Biochemist: The target is a DUF5667 domain-containing protein from Nitrososphaerota, with this sequence: MIITKRAWTVYIAIILAPTAIYDLKNGYAQNGYTHENETNQTEVKSNKYVEYLQNTRNLLNQSLAEYKNANFTGAEELAITAYLDNFEYVEHQIEKNGSHSLVEDIEHMMREKLRDMIKEKASQTDVYLHINATDAKLVEAINLVNGTK

The starting design is a 75-residue minibinder: DLEFLKRLSEILEKRYFKLKEIMRYLRKQIDKLAPNPNSPEAKAYRQQYEEAFKTMRAVFRLDTRVDRLIEAAAA

How does it sit?

Structural biologist: Its two helices lie against a largely helical surface. Binder Met56 and Phe60 cover target Leu84, while binder lysines and arginines pair with surrounding acidic residues. All structures and binding effects here are computed predictions, with no laboratory measurement behind them.

Biochemist: The first mutation is R57A. Binder Arg57 rests on target Leu84 and forms a salt bridge with Asp85. What happens?

Structural biologist: It is predicted to weaken binding. Alanine only grazes Leu84 and the binder shifts, probably for want of the charge pair and the long side chain.

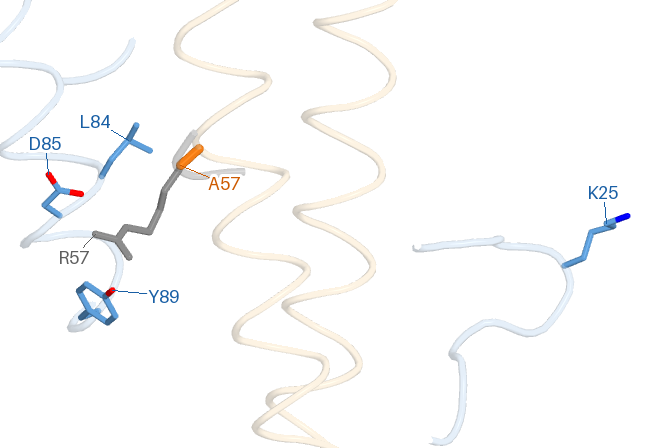
R57A near target Leu84 and Asp85, with the old side chain gray, the new one orange and target residues blue. In every panel, a dashed line is a polar contact in that particular model; some don't hold up in repeat predictions, and the text doesn't count them.

Biochemist: And L8Y, where binder Leu8 touches target Tyr11?

Structural biologist: It is predicted to be tolerated. The pose moves and tyrosine meets target Pro18, apparently trading one nonpolar contact for another.

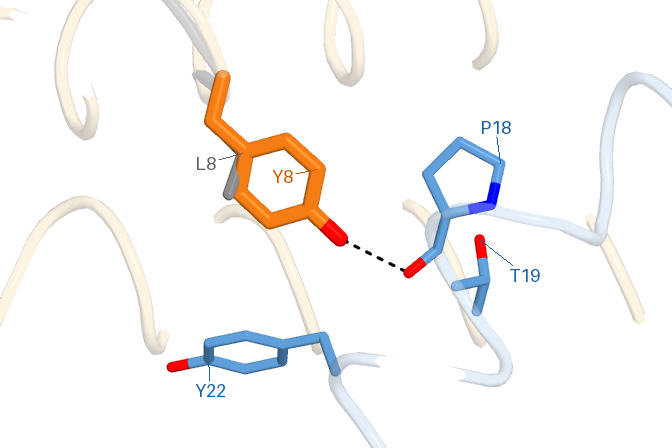
L8Y near target Pro18, with the old binder laid onto the new pose.

Biochemist: R27N shortens a binder side chain that lies against target His92.

Structural biologist: That is expected to enhance affinity, so it is carried forward. Asparagine still touches His92, in an adjusted pose. A compact, neutral residue may fit better here, though the contacts don't show why.

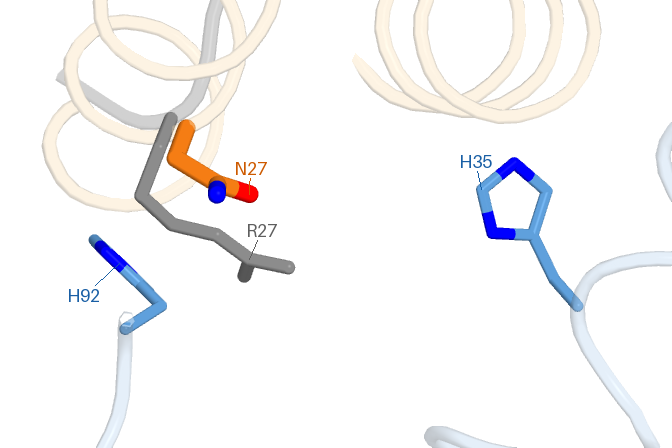
R27N with target His35 and His92.

Biochemist: Next come K43E, F60G and L62A together. In the best design so far, binder Lys43 brushes target His35, Phe60 covers Ile80, Tyr83, Leu84, Arg111 and Arg115, and Leu62 touches Trp8, Tyr11, Ile12 and Ile15.

Structural biologist: The variant is far less likely to bind, by the model, and has no reliable placement. Losing two hydrophobic side chains could hollow out the interface, and glycine destabilizes helices, but no single mutation can be blamed.

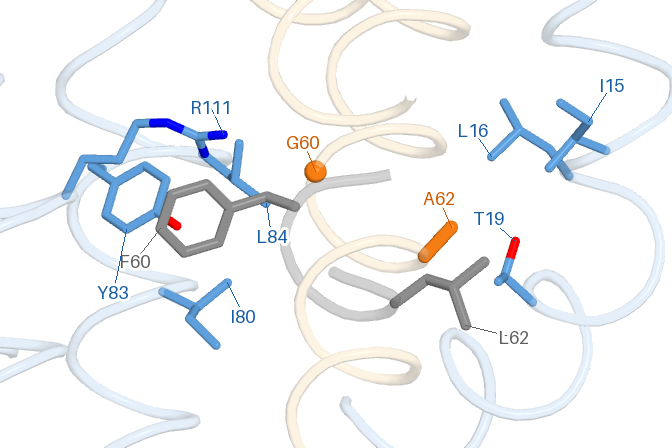
F60G and L62A with target Ile15, Ile80, Tyr83 and Leu84.

Biochemist: What about R57L, replacing the binder arginine that contacts target Leu84 and Asp85?

Structural biologist: It is predicted to be severely damaging, leaving the pose uncertain. Neither leucine nor alanine can pair with Asp85, which suggests that the charge matters. Why leucine fares worse is unclear.

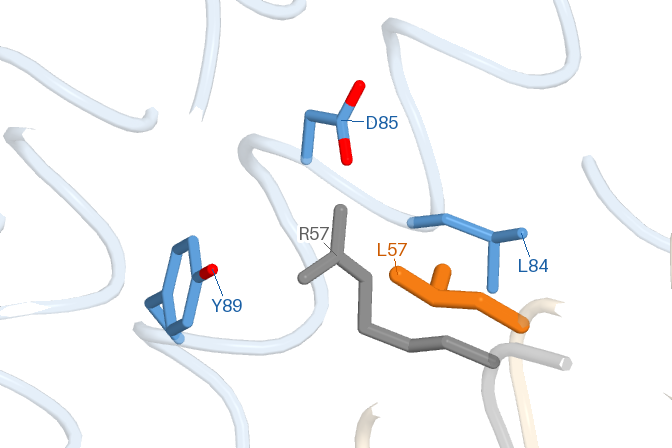
R57L with target Leu84 and Asp85.

Biochemist: L8W enlarges binder Leu8, which now lies against target Trp8 and Ile12.

Structural biologist: Predicted affinity hardly changes. Tryptophan keeps both partners as the pose adjusts, so there seems to be room for a ring but no reward.

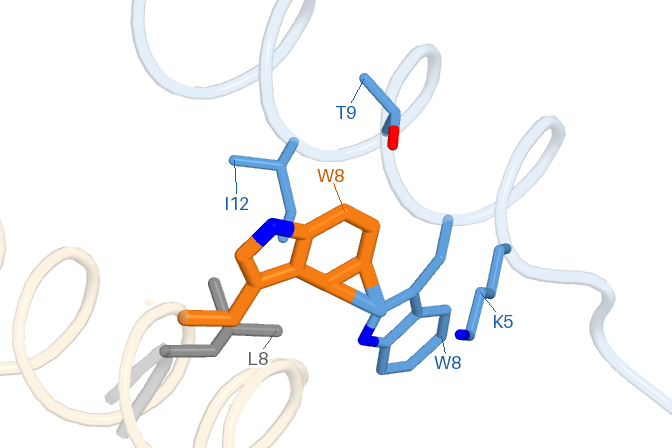
L8W with target Trp8 and Ile12.

Biochemist: This round combines D31L, R46Y and A58I. Binder Asp31 hydrogen-bonds to target His92, Arg46 touches His35, and Ala58 touches Ile15.

Structural biologist: Together they are expected to reduce affinity sharply, and no dependable pose emerges. The lost hydrogen bond or crowding by isoleucine might be responsible, but the effects can't be separated.

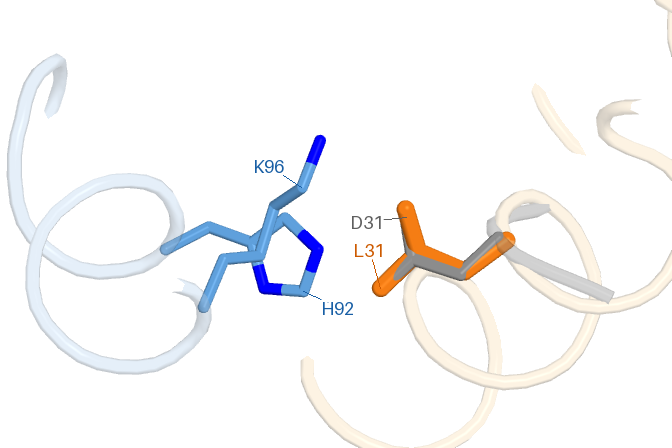
D31L near target His92 and Lys96, with the variant laid onto the earlier design's pose.

Biochemist: And D31K alone, reversing the charge of the binder residue bonded to target His92?

Structural biologist: That is predicted to weaken binding greatly, with no trustworthy pose. Lysine cannot accept a hydrogen bond as aspartate does, and nearby target Lys96 may repel it.

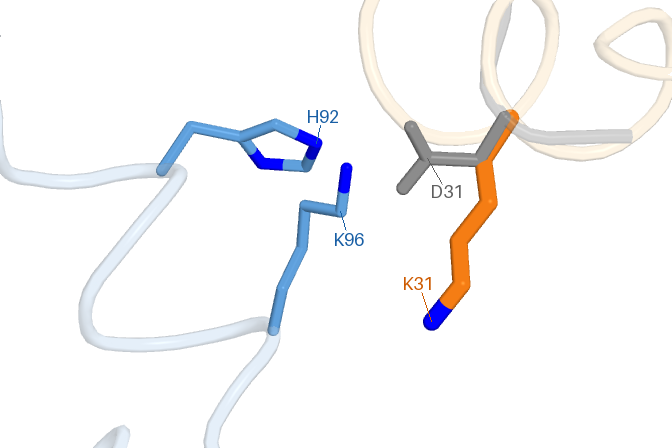
D31K near target His92 and Lys96, with the variant laid onto the earlier design's pose.

Biochemist: K54Y changes binder Lys54, which has no lasting contact with the target.

Structural biologist: The model finds it about as likely to bind. Tyrosine finds no steady partner either, which may be why. The pose shifts, bringing binder Arg46 against target Tyr33 and bonding binder Arg57 to target Leu84's backbone, without net benefit.

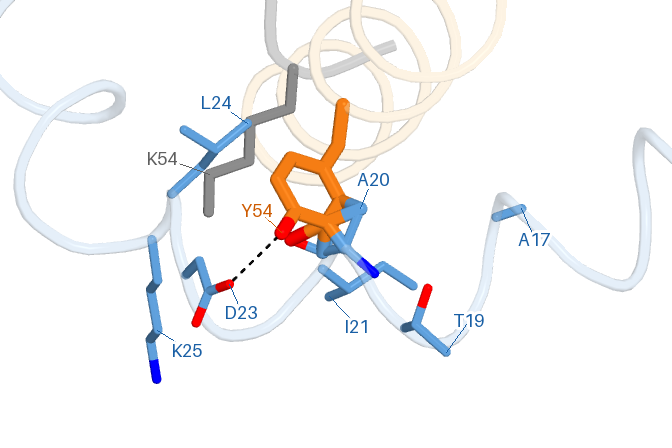
K54Y with target Ile21, Asp23 and Lys25.

Biochemist: What of R24E? Binder Arg24 has a salt bridge with target Glu95 and a hydrogen bond to His100.

Structural biologist: It is predicted to be damaging. Both links go, and glutamate sits close to Glu95, so attraction probably turns into repulsion.

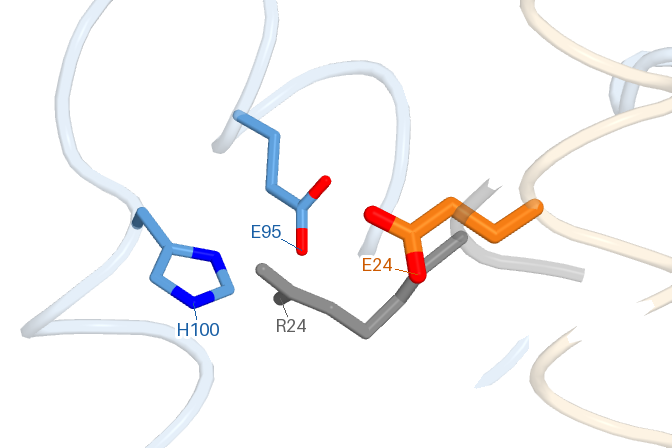
R24E with target Glu95 and His100.

Biochemist: F53H replaces a binder ring that lies on target Glu88 and Tyr89.

Structural biologist: This design is more likely to bind, by the model, and becomes the best design so far. Histidine keeps the Tyr89 contact and hydrogen-bonds to Glu88, so a polar ring seems to suit this half-aromatic, half-charged spot. As the pose shifts, binder Arg57 bonds to target Leu84's backbone, while binder Phe60 leaves target Arg115.

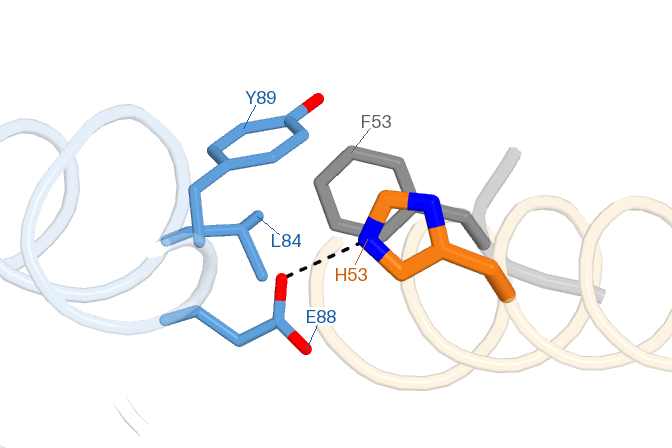
F53H with target Glu88 and Tyr89.

Biochemist: V59A trims binder Val59, which only skims target Leu16.

Structural biologist: No real change in affinity is expected. Alanine skims target Ile15 instead, and binder Phe4 loses touch with target Trp8. The valine probably contributes little.

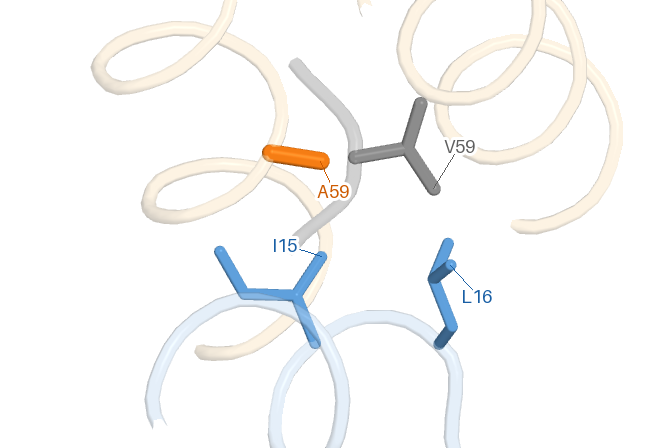
V59A with target Ile15 and Leu16.

Biochemist: Then H53E, at the binder histidine that bonds to target Glu88 and touches Tyr89?

Structural biologist: Affinity is expected to fall. Glutamate loses the ring contact and puts a negative charge beside Glu88, likely repelling it. Binder Arg57 picks up both target residues, but evidently doesn't compensate.

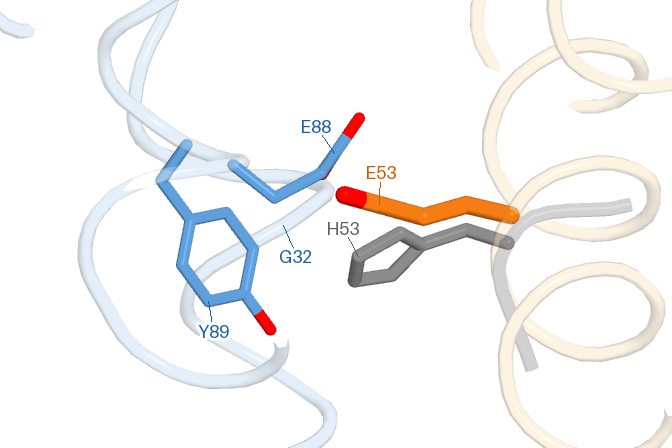
H53E with target Glu88 and Tyr89.

Biochemist: E71S alters binder Glu71, currently in slight contact with target Lys119.

Structural biologist: The prediction is that it is tolerated. Serine makes no stable contact, suggesting that this link near the helix end is dispensable.

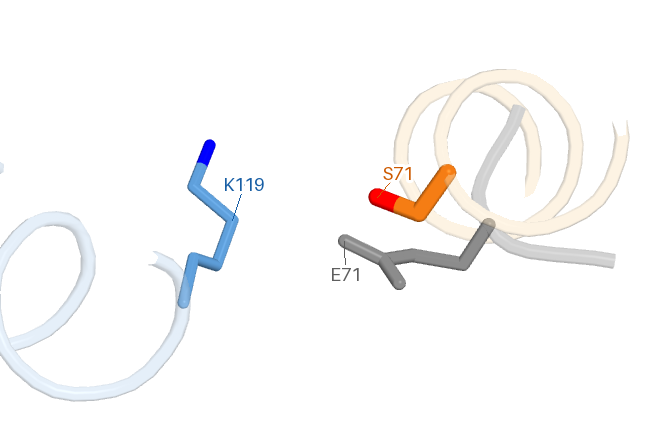
E71S with target Lys119.

Biochemist: Now K54A, D63I and D67E. Binder Lys54 and Asp63 lack steady partners, while Asp67 forms a salt bridge with target Lys119.

Structural biologist: The set is predicted to be advantageous, and all three are kept. Glu67 reaches both target Arg115 and Lys119, despite approaching Glu76. Ala54 and Ile63 make no steady contact. The pose shifts, breaking the salt bridges from binder Lys20 to target Glu88 and from binder Arg24 to target Glu95. Glutamate's longer reach may help, as may better helix formation, but no mutation is isolated.

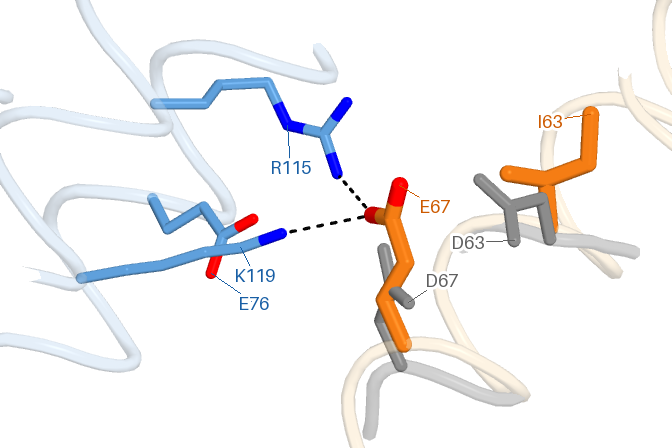
D67E and D63I with target Glu76, Arg115 and Lys119.

Biochemist: What does A44S do, given that binder Ala44 has no regular target partner?

Structural biologist: Predicted binding stays about level. Serine just brushes target Tyr28 and Ala29, probably too lightly to matter.

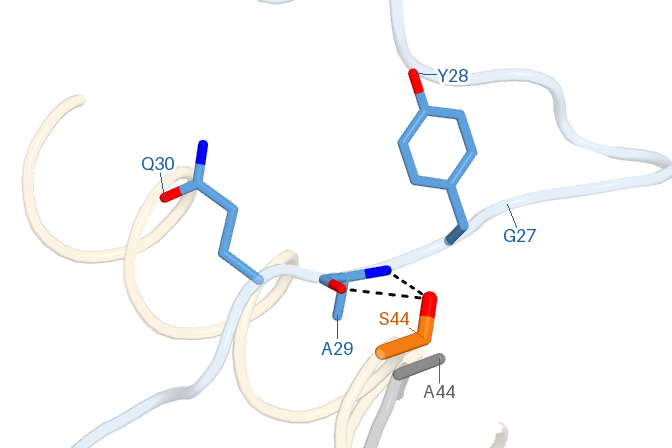
A44S with target Tyr28 and Ala29.

Biochemist: E50D shortens binder Glu50, which grazes the target loop from Asn31 to His35.

Structural biologist: That, too, is predicted to be tolerated. Aspartate makes no lasting contact with the loop, so those glancing touches seem worth little.

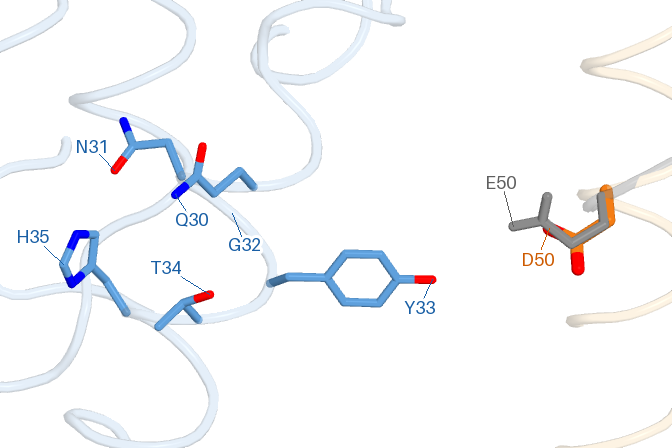
E50D with the target loop from Gln30 to His35.

Biochemist: And K20S? Binder Lys20 hydrogen-bonds to target Tyr83 and pairs with Glu91 and Glu107, close to the like-charged Arg111.

Structural biologist: A large loss of affinity is expected. Serine holds none of these partners. The binder moves, and its Tyr16, His53 and Arg57 lose hydrogen bonds to target Tyr83, Glu88 and Leu84. A few new contacts form around target Tyr89 and Leu84, but the lysine appears to anchor the whole arrangement.

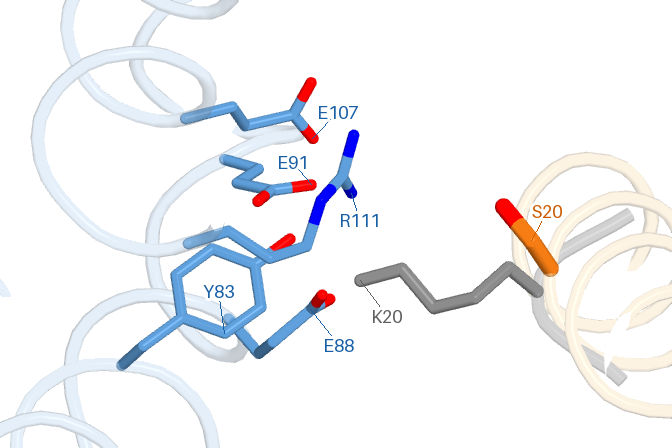
K20S with target Tyr83, Glu91, Glu107 and Arg111.

Biochemist: E51Y replaces binder Glu51, which rests on target Tyr22 and hydrogen-bonds to it.

Structural biologist: By the model, binding is about equally likely. Tyrosine settles on target Thr19 and Ile21, and added packing there and elsewhere may offset the lost bond.

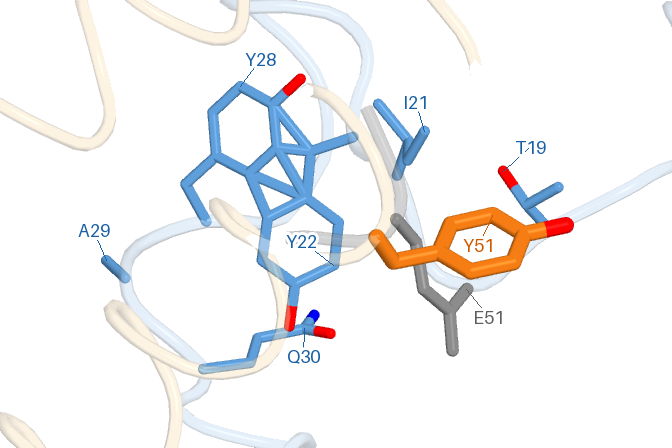
E51Y with target Thr19, Ile21 and Tyr22.

Biochemist: Which design is best overall?

Structural biologist: The one carrying R27N, F53H, K54A, D63I and D67E. Its interface is confidently modelled, and it is far more likely to bind than the start, by the model. Its sequence is: DLEFLKRLSEILEKRYFKLKEIMRYLNKQIDKLAPNPNSPEAKAYRQQYEEAHATMRAVFRLITRVERLIEAAAA

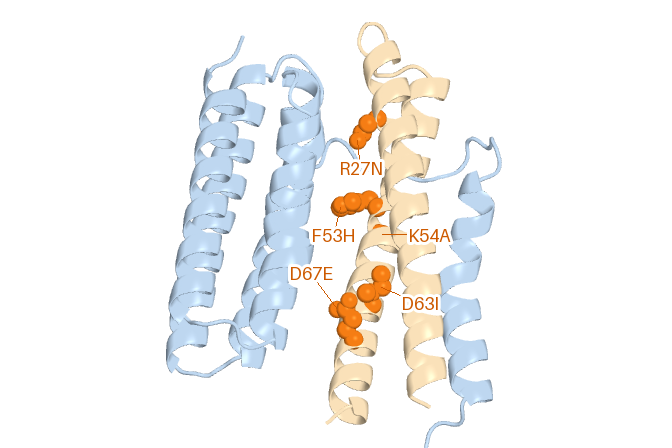
The final complex, with the target pale blue, the binder pale orange and side chains that differ from the start as orange spheres.

Biochemist: So what does this target want from a binder?

Structural biologist: The predictions favor a hydrophobic center surrounded by matched polar groups. Binder Met56 and Phe60 cover target Leu84, and binder Leu62 meets target Trp8 and Ile12, although none is tested alone. The clearest needs are binder Lys20 for target Tyr83, Glu91 and Glu107, binder Arg57 for target Asp85, and binder Asp31 for target His92.

They also favor a polar ring at binder position 53, asparagine over arginine at 27 and, less certainly, glutamate at 67 facing target Arg115 and Lys119. Binder positions 8, 44, 50, 51, 54, 59 and 71 accept the substitutions tried. They argue against acids at 24 or 53, which face target glutamates, against lysine at 31, and against removing the long, positive side chains at 20 and 57.